Designing a minibinder for a DUF473 domain-containing protein

The target, a DUF473 domain-containing protein from Methanococcaceae: MKVVVLTGIAPEGISKLVNNHLYTFNLKNFTNIIAITSSLDIGDFVFLTEMPKEDTIPGTEGVIAQIKSLKIVTQKEKLPYNEETEYVIAKIQLEVVGYGACVEIMDSKELLPITATVKINSIYN

The starting binder: MTREELKEKMVDALIDEARKSRGETNPARVKEDLKRKLEEVVEENGLSPKKNAKLIEFIVETYYLFLNQLSGGEVTKAMFKLLDKVDLEQ

Backbone model:
């Protein structure tokens, strides 16, 4: 199946998604935010990997999930010495569908999201 | 004003300002002009540019990326998809 790939996903977040079967990510990576804003809607499938974009190659393993909710918001973070920063995040709620590996990588644009053909190795029960 | 009318005004404003910036080679200047124009639209429609500063910056950065990577029709479609996911504050 052809899907958009969300790269550089923290292993802790992937573990929570796998264990809880439904999980909301707060994504800060610009490539992932562009994928969510420009290419994805509720009901679409995505492939999640901890590998960065440049290391996402044929054979890369990951989780296949369906989008249940997505929004672009700001989040504030407190820094030392009473400093505060604000940044943009994508909040994306995902439900596990299965597990698989990349077969073919089909994105050539430098700052745009990766699209890949993924082979499904197992379906979540 | 409806949310759809605001989105249309924002996209129209970005397109118009991008046309005025044709020939400008400094990305920072183009982005600053786009940001200023979008702040005007947001304020004219009863929303706070200050409260929404990071979202406005994100919209501008993303629009600039799309201008350099996508065709004109693809840019417009992608921008409406983006704006459907963004909620600006008063």
């Amino acid at each position: 199946m052809k899907v958009v790939v969300l790269t550089g996903i923290a292993p802790e977040g992937i573990s929570k998604l796998v264990n809880n079967h439904l999980y909301t990510f707060n994504l800060k990576n610009f490539t992932n935010i562009i994928a969510i804003t420009s290419s994805l809607d509720i009901g679409d499938f995505v492939f999640l990997t901890e590998m960065p974009k440049e290391d996402t190659i044929p054979g890369t393993e990951g989780v296949i999930a369906q989008i249940k909710s997505l929004k672009i918001v700001t989040q504030k973070e407190k820094l030392p010495y009473n400093e505060e920063t604000e940044y943009v995040i994508a909040k994306i709620q995902l439900e596990v569908v299965g597990y698989g590996a990349c077969v073919e990588i089909m994105d050539s644009k430098e700052l745009l999201p990766i699209t890949a053909t993924v082979k499904i190795n197992s379906i979540y029960n | 004003m409806t949310r759809e009318e605001l989105k249309e005004k924002m996209v129209d404003a970005l397109i118009d300002e991008a046309r005025k910036s044709r020939g400008e080679t400094n990305p920072a200047r183009v982005k600053e002009d786009l940001k200023r124009k979008l702040e005007e639209v947001v304020e004219e429609n009863g929303l706070s540019p200050k409260k929404n500063a990071k979202l406005i910056e994100f919209i501008v950065e993303t629009y600039y990326l799309f201008l350099n990577q996508l065709s004109g029709g693809e840019v417009t479609k992608a921008m409406f998809k983006l704006l459907d996911k963004v909620d600006l504050e008063q």

All structures and outcomes here are computed, and none has been confirmed by experiment.

Trial 1. The starting binder is the first parent sequence. Its Phe66 touches target Ile34 and Ser38, Gln69 meets target Lys109 and Leu112, and Lys85 pairs with target Asp41 and hydrogen-bonds to the neighboring backbone. Would you expect F66M+Q69M+K85T to strengthen, weaken or preserve binding? Prediction: weaken it. No reliable complex emerges, perhaps partly because threonine lacks lysine's reach and charge.

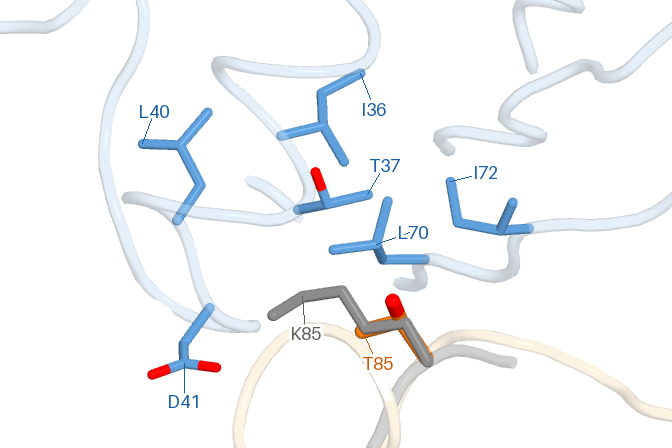
K85T near target Thr37, Leu40 and Asp41, with the old side chain gray, the new one orange and the target blue. Throughout, dashed lines are the polar contacts of just the one model drawn; the text follows the consensus of the predictions, so the two can differ.

Trial 2. Binder Lys54 rests on target Glu86, Leu65 on target Phe30, Ile34 and Leu111, and Val86 on target Ile72. Is K54F+L65V+V86L modelled as tighter or looser than the parent sequence? Prediction: much looser. The binder's placement is uncertain, leaving the cause unclear.

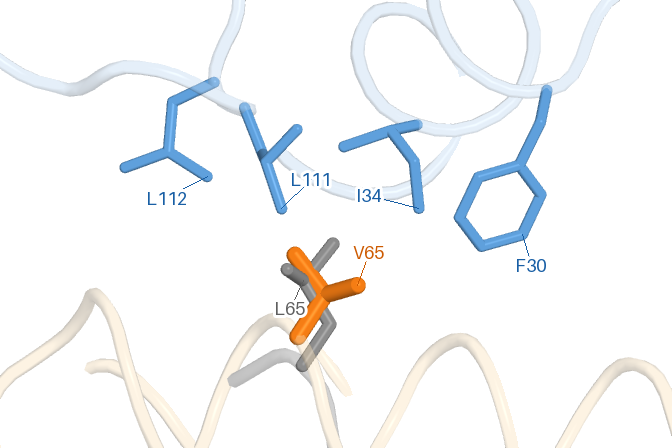
L65V beside target Phe30, Ile34 and Leu111.

Trial 3. Binder Lys54 touches target Glu86, Leu55 touches target Val73 and Thr74, and Phe58 lies against target Phe30, Ile33, Thr37, Ile72 and Val88. Will the target be held less tightly after K54R+L55Y+F58N? Prediction: yes, less tightly. Arg54 and Tyr55 extend their contacts, but Asn58 keeps only target Val88. A small polar residue probably leaves this hydrophobic patch unfilled.

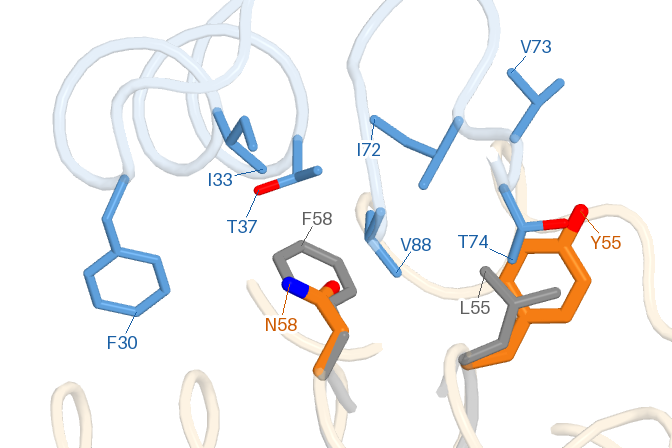
F58N+L55Y with target Phe30, Ile72, Thr74 and Val88.

Trial 4. Binder Leu65 touches target Phe30, Ile34 and Leu111, while Lys81 and Asp87 form salt bridges to target Asp41 and Lys71, respectively. Which way does computed affinity move with L65V+K81R+D87S? Prediction: upward, giving a new parent sequence. Val65 loses target Ile34 and Ser87 has no stable partner, but Arg81 keeps its bridge and adds a hydrogen bond to target Ser38's backbone. That bond may help, though no substitution is isolated.

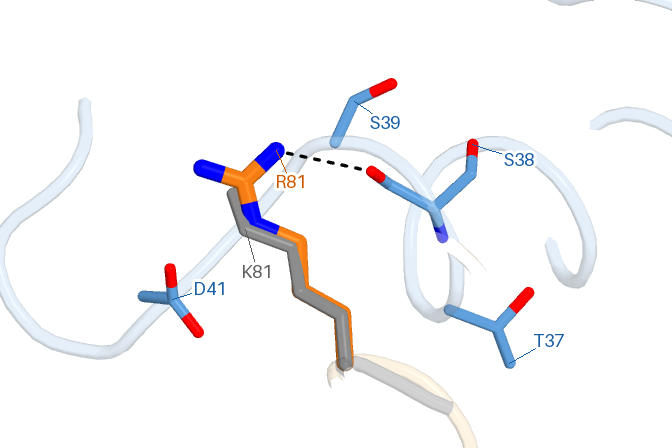
K81R near target Ser38 and Asp41.

Trial 5. Val86, in a binder loop, leans on target Ile72. What is your estimate for V86I: stronger, weaker or preserved binding? Prediction: roughly preserved, so the parent sequence stays. Isoleucine touches the same residue, and its extra carbon apparently adds little.

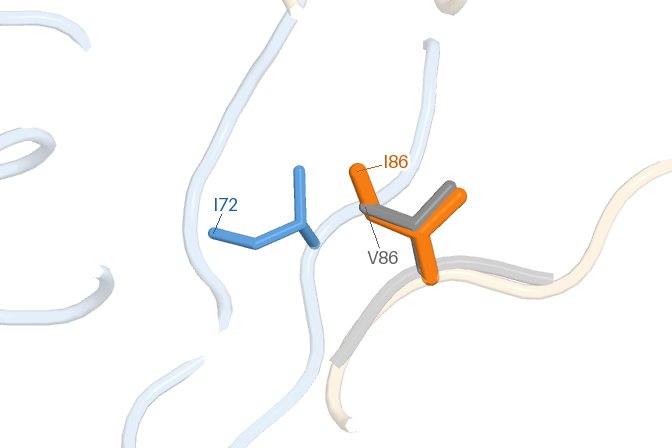
V86I beside target Ile72.

Trial 6. Binder Leu70 touches target Leu112, Ala78 touches target Ser38, and Arg81 engages target Ser38 and Asp41. Should L70V+A78Q+R81H bind more tightly or more loosely? Prediction: more loosely. These contacts persist except for the salt bridge to target Asp41, which the shorter, mostly neutral histidine is probably ill suited to make.

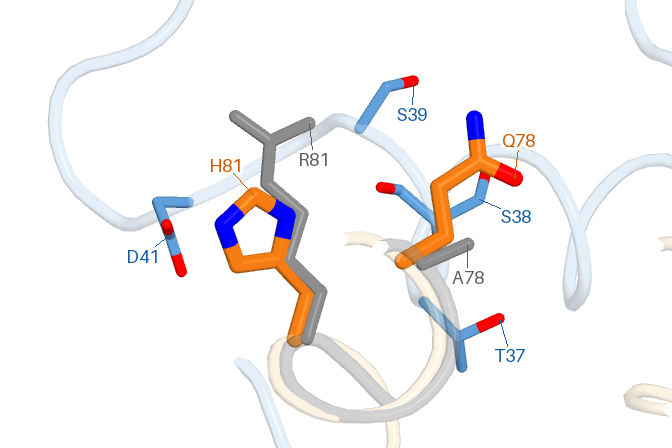
R81H+A78Q near target Ser38 and Asp41.

Trial 7. Binder Lys54 meets target Glu86, Phe58 covers the hydrophobic patch, and Leu82 sits on target Thr37. Is a looser hold expected after K54E+F58E+L82R? Prediction: yes, far looser. The model finds no dependable arrangement. Burying charges at 58 and 82 is plausibly costly, and Glu54 may repel the target's glutamate.

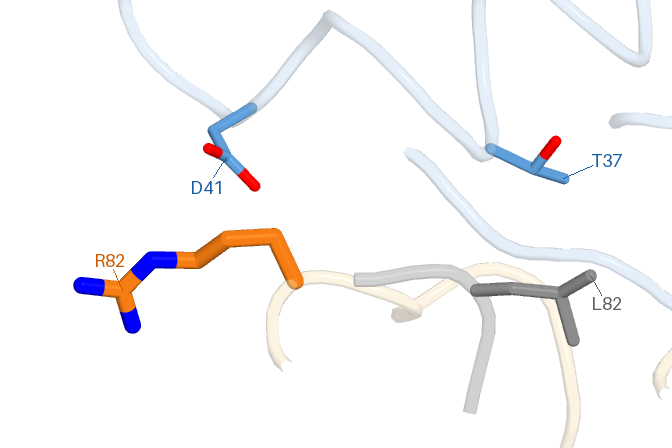
L82R, overlaid on the parent sequence's pose, near target Thr37 and Asp41.

Trial 8. Binder Leu55 touches target Thr74, Phe66 touches target Ile34 and Ser38, and Ala78 also meets that serine. Where does modelled affinity go with L55F+F66K+A78P? Prediction: sharply downward, with no trustworthy pose. Lysine replaces a hydrophobic contact and proline may distort the binder's fourth helix, so either could contribute.

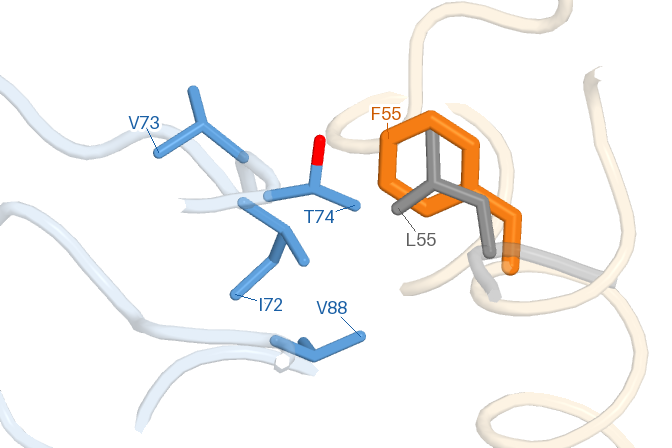
L55F near target Val73 and Thr74.

Trial 9. Binder Phe58 spans the patch from target Phe30 to Val88, Gln69 meets target Lys109, Leu111 and Leu112, and Leu82 touches target Thr37. Do you expect F58M+Q69W+L82R to strengthen, weaken or preserve binding? Prediction: weaken it greatly. The complex is unresolved. As in trial 7, the aromatic ring at 58 goes and a charge arrives at 82, and their effects cannot be separated.

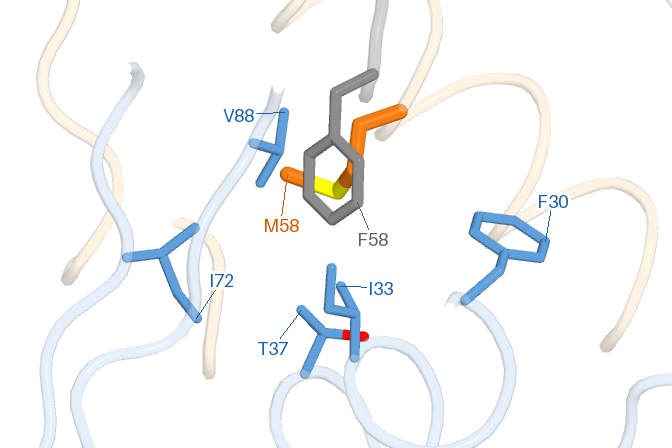
F58M among target Phe30, Ile33, Ile72 and Val88.

Trial 10. Binder Leu82 lies against target Thr37, with a hydrogen bond between their backbones. Is L82I modelled as a tighter or a looser binder? Prediction: tighter, and it becomes the parent sequence. Ile82 touches target Thr37, Ser38 and Ile72, while binder Phe58 and Val65 gain target Ile34. Isoleucine's branching seems to fit better, despite lost backbone hydrogen bonds at binder positions 69 and 82.

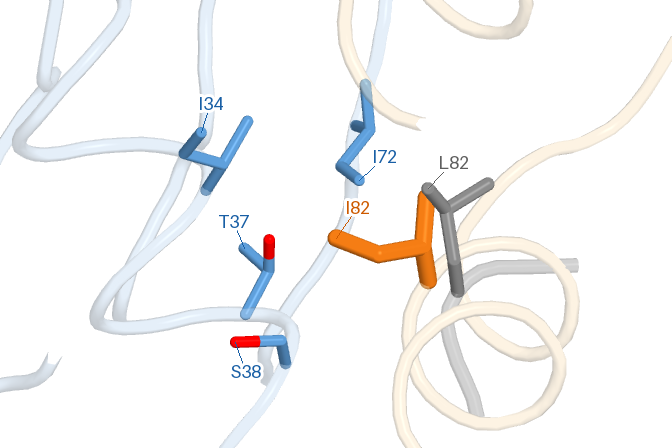
L82I with target Thr37, Ser38 and Ile72.

Trial 11. Binder Phe66 touches target Ile34 and Ser38, Ile82 reaches target Ile72, and Lys85 bonds to target Asp41 and the backbone of Thr37 and Leu40. Will the target be bound less tightly after F66A+I82V+K85H? Prediction: yes, much less. Ala66 makes no lasting contact, Val82 falls short of target Ile72, and His85 loses those polar links. Binder Arg81 also releases target Asp41, so the losses probably compound.

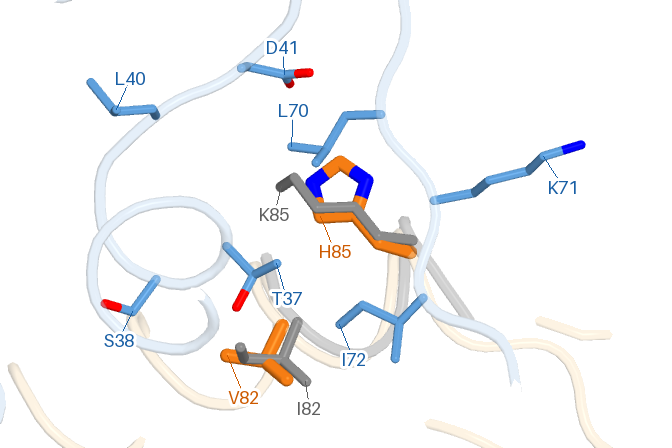
K85H+I82V near target Thr37, Asp41 and Ile72.

Trial 12. Binder Glu61 touches target Phe30, Leu70 touches target Leu112, and Ala78 grazes target Ser38. In which direction does computed affinity shift with E61D+L70F+A78K? Prediction: upward, and all three enter the parent sequence. Asp61 keeps its partner, Lys78 settles against target Ser38, and Phe70 covers target Leu111 as well as Leu112. Broader packing may explain the gain, but credit cannot be assigned.

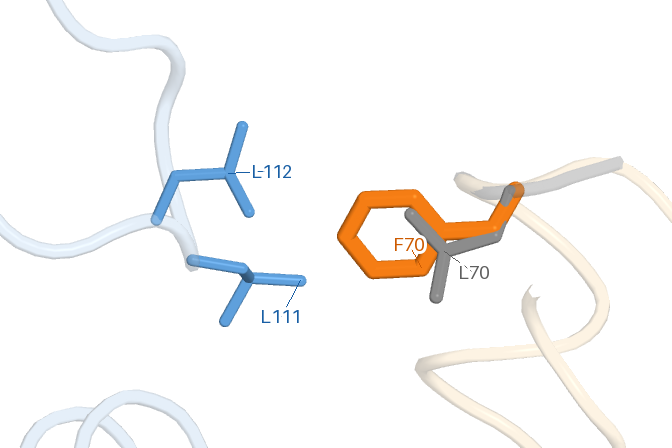
L70F beside target Leu111 and Leu112.

Trial 13. Binder Asp61 meets target Phe30, Phe66 meets target Ile34 and Ser38, and Ile82 meets target Thr37, Ser38 and Ile72. By your estimate, does D61L+F66G+I82R strengthen, weaken or preserve binding? Prediction: it weakens it severely, and no convincing complex forms. Glycine removes a ring and can destabilize a helix, while arginine probably suits the snug site at 82 poorly.

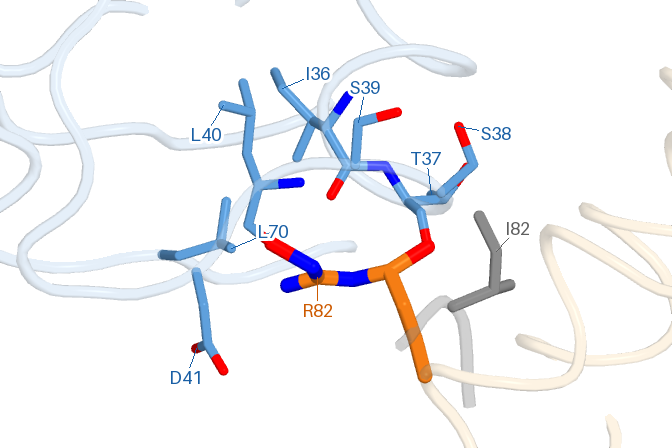
I82R near target Thr37, Ser38 and Asp41.

Trial 14. Binder Val65 touches target Ile34 and Leu111, while Arg81 and Lys85 both pair with target Asp41. Should V65I+R81F+K85F be tighter or looser than the parent sequence? Prediction: far looser. The pose is uncertain, but phenylalanine can replace neither salt bridge, a likely cause.

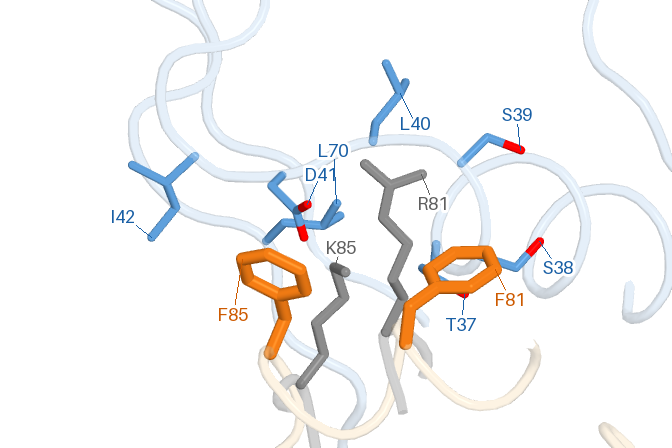
K85F+R81F, overlaid on the parent sequence's pose, near target Ser39, Leu40 and Asp41.

Trial 15. Besides its polar links, binder Lys85 lies along target Thr37, Leu70 and Ile72. Is the target expected to be held less tightly after K85L? Prediction: yes, much less tightly. Leucine keeps that packing but loses the bridge to target Asp41 and the hydrogen bonds to target Thr37 and Leu40. Binder Phe58 and Val65 also slip off target Ile34. This lone substitution suggests that lysine's charged tip anchors the interface.

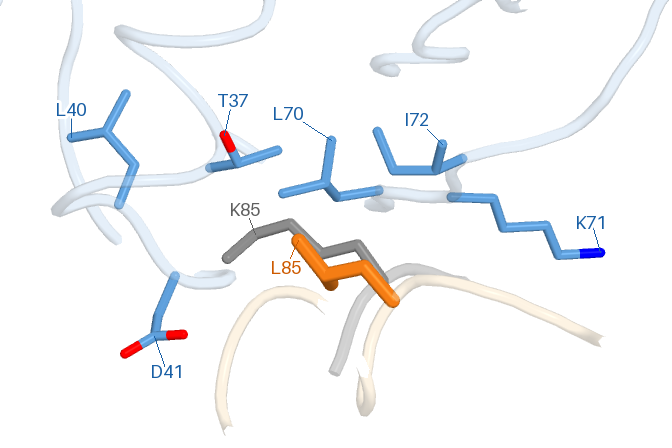
K85L with target Thr37, Leu40, Asp41 and Ile72.

Trial 16. Binder Leu55 rests on target Thr74. Which way does modelled affinity move with L55Y? Prediction: hardly at all, and leucine stays. Tyrosine adds target Val73 and a hydrogen bond to target Thr74's backbone, while binder Arg81 loses its packing on target Ser39. The added contacts bring no clear benefit.

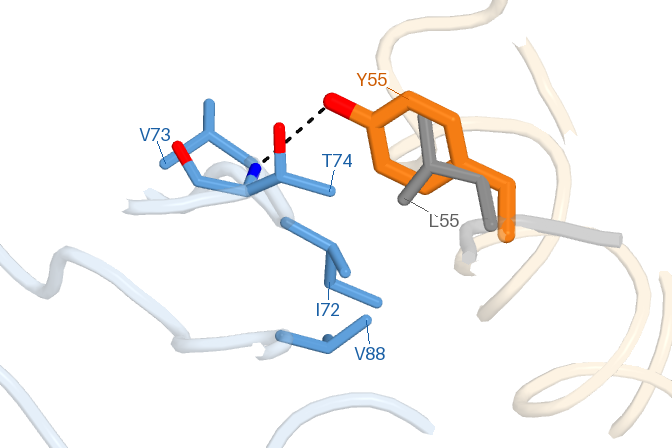
L55Y beside target Val73 and Thr74.

Trial 17. Binder Ser87 has no consistent target partner. Would you expect S87E to strengthen, weaken or preserve binding? Prediction: approximately preserve it, so serine stays. Glu87 forms a salt bridge with target Lys71, touches target Val73 and bonds backbone to backbone with target Ile72. Competition from water may make this bridge worth little.

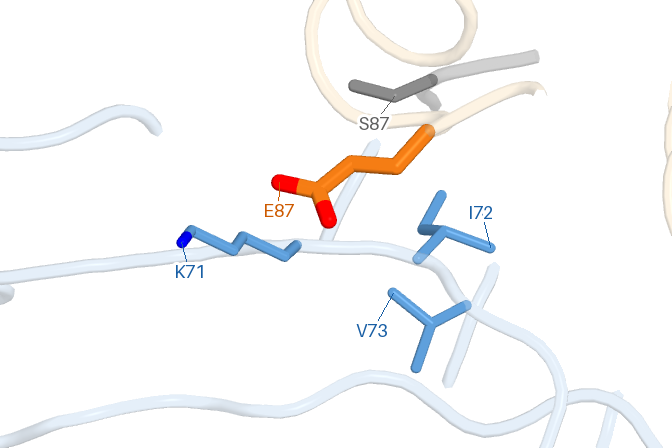
S87E near target Lys71, Ile72 and Val73.

Trial 18. Binder Val65 sits against target Ile34 and Leu111. Is V65A modelled as tighter or looser? Prediction: tighter, making it the parent sequence. Alanine only brushes those residues, but binder Phe66 now reaches target Leu111. The smaller side chain may let its neighbor settle in, and alanine also suits a helix better than valine.

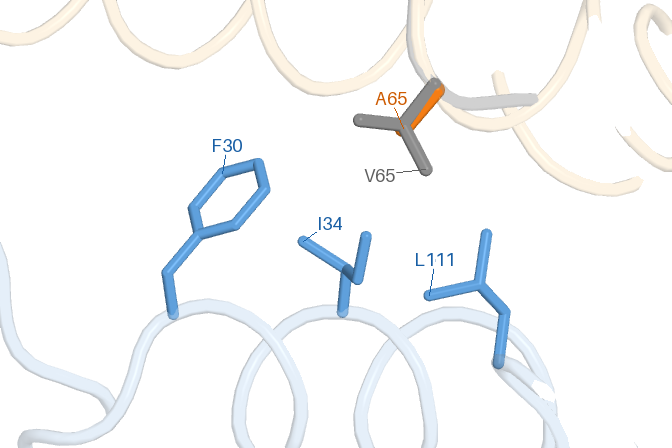
V65A near target Phe30, Ile34 and Leu111.

Trial 19. Binder Lys85 still ties together target Thr37, Leu40 and Asp41. Will binding be looser after K85M? Prediction: yes, looser. Methionine retains the packing and adds target Lys71, but loses the salt bridge and side-chain hydrogen bonds. A similar shape apparently cannot replace the charge.

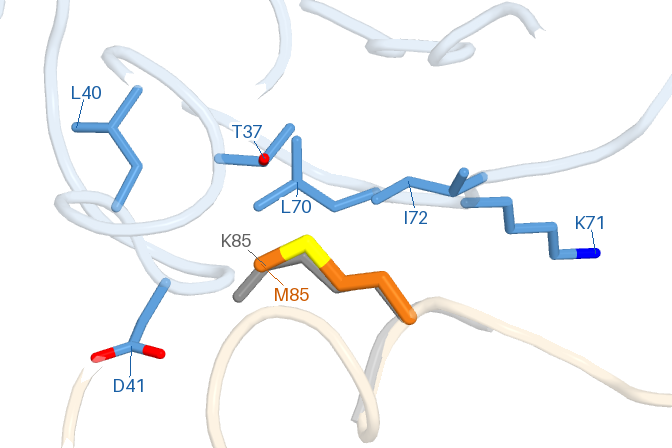
K85M with target Thr37, Asp41, Lys71 and Ile72.

The best design comes from trial 18 and carries E61D+L65A+L70F+A78K+K81R+L82I+D87S. It is predicted to bind far better than the starting binder, with a confidently modelled interface.

Its sequence: MTREELKEKMVDALIDEARKSRGETNPARVKEDLKRKLEEVVEENGLSPKKNAKLIEFIVDTYYAFLNQFSGGEVTKKMFRILDKVSLEQ

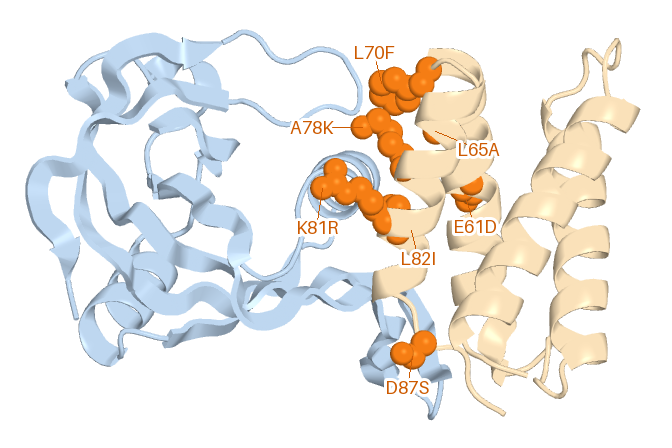
The final complex, with the target pale blue, the binder pale orange and side chains that differ from the start as orange spheres.

The predictions favor two positive charges facing target Asp41: binder Lys85, which also hydrogen-bonds to the target's backbone, and Arg81. Every replacement of Lys85 fares worse, including two made alone.

They also favor well-fitted hydrophobic packing. Binder Phe58 covers target Phe30, Ile33, Ile34, Ile72 and Val88, Ile82 fits among target Ile34, Thr37, Ser38 and Ile72, and a small residue at 65 appears to make room for Phe66. Phe70 over target Leu111 and Leu112 looks useful, although the evidence for it, Phe58, Phe66 and Arg81 comes from combined substitutions.

The larger side chains tried alone at binder positions 55, 86 and 87 make little predicted difference. The computed outcomes argue against removing the charges at 81 and 85, giving up the rings at 58 and 66, or placing arginine at 82.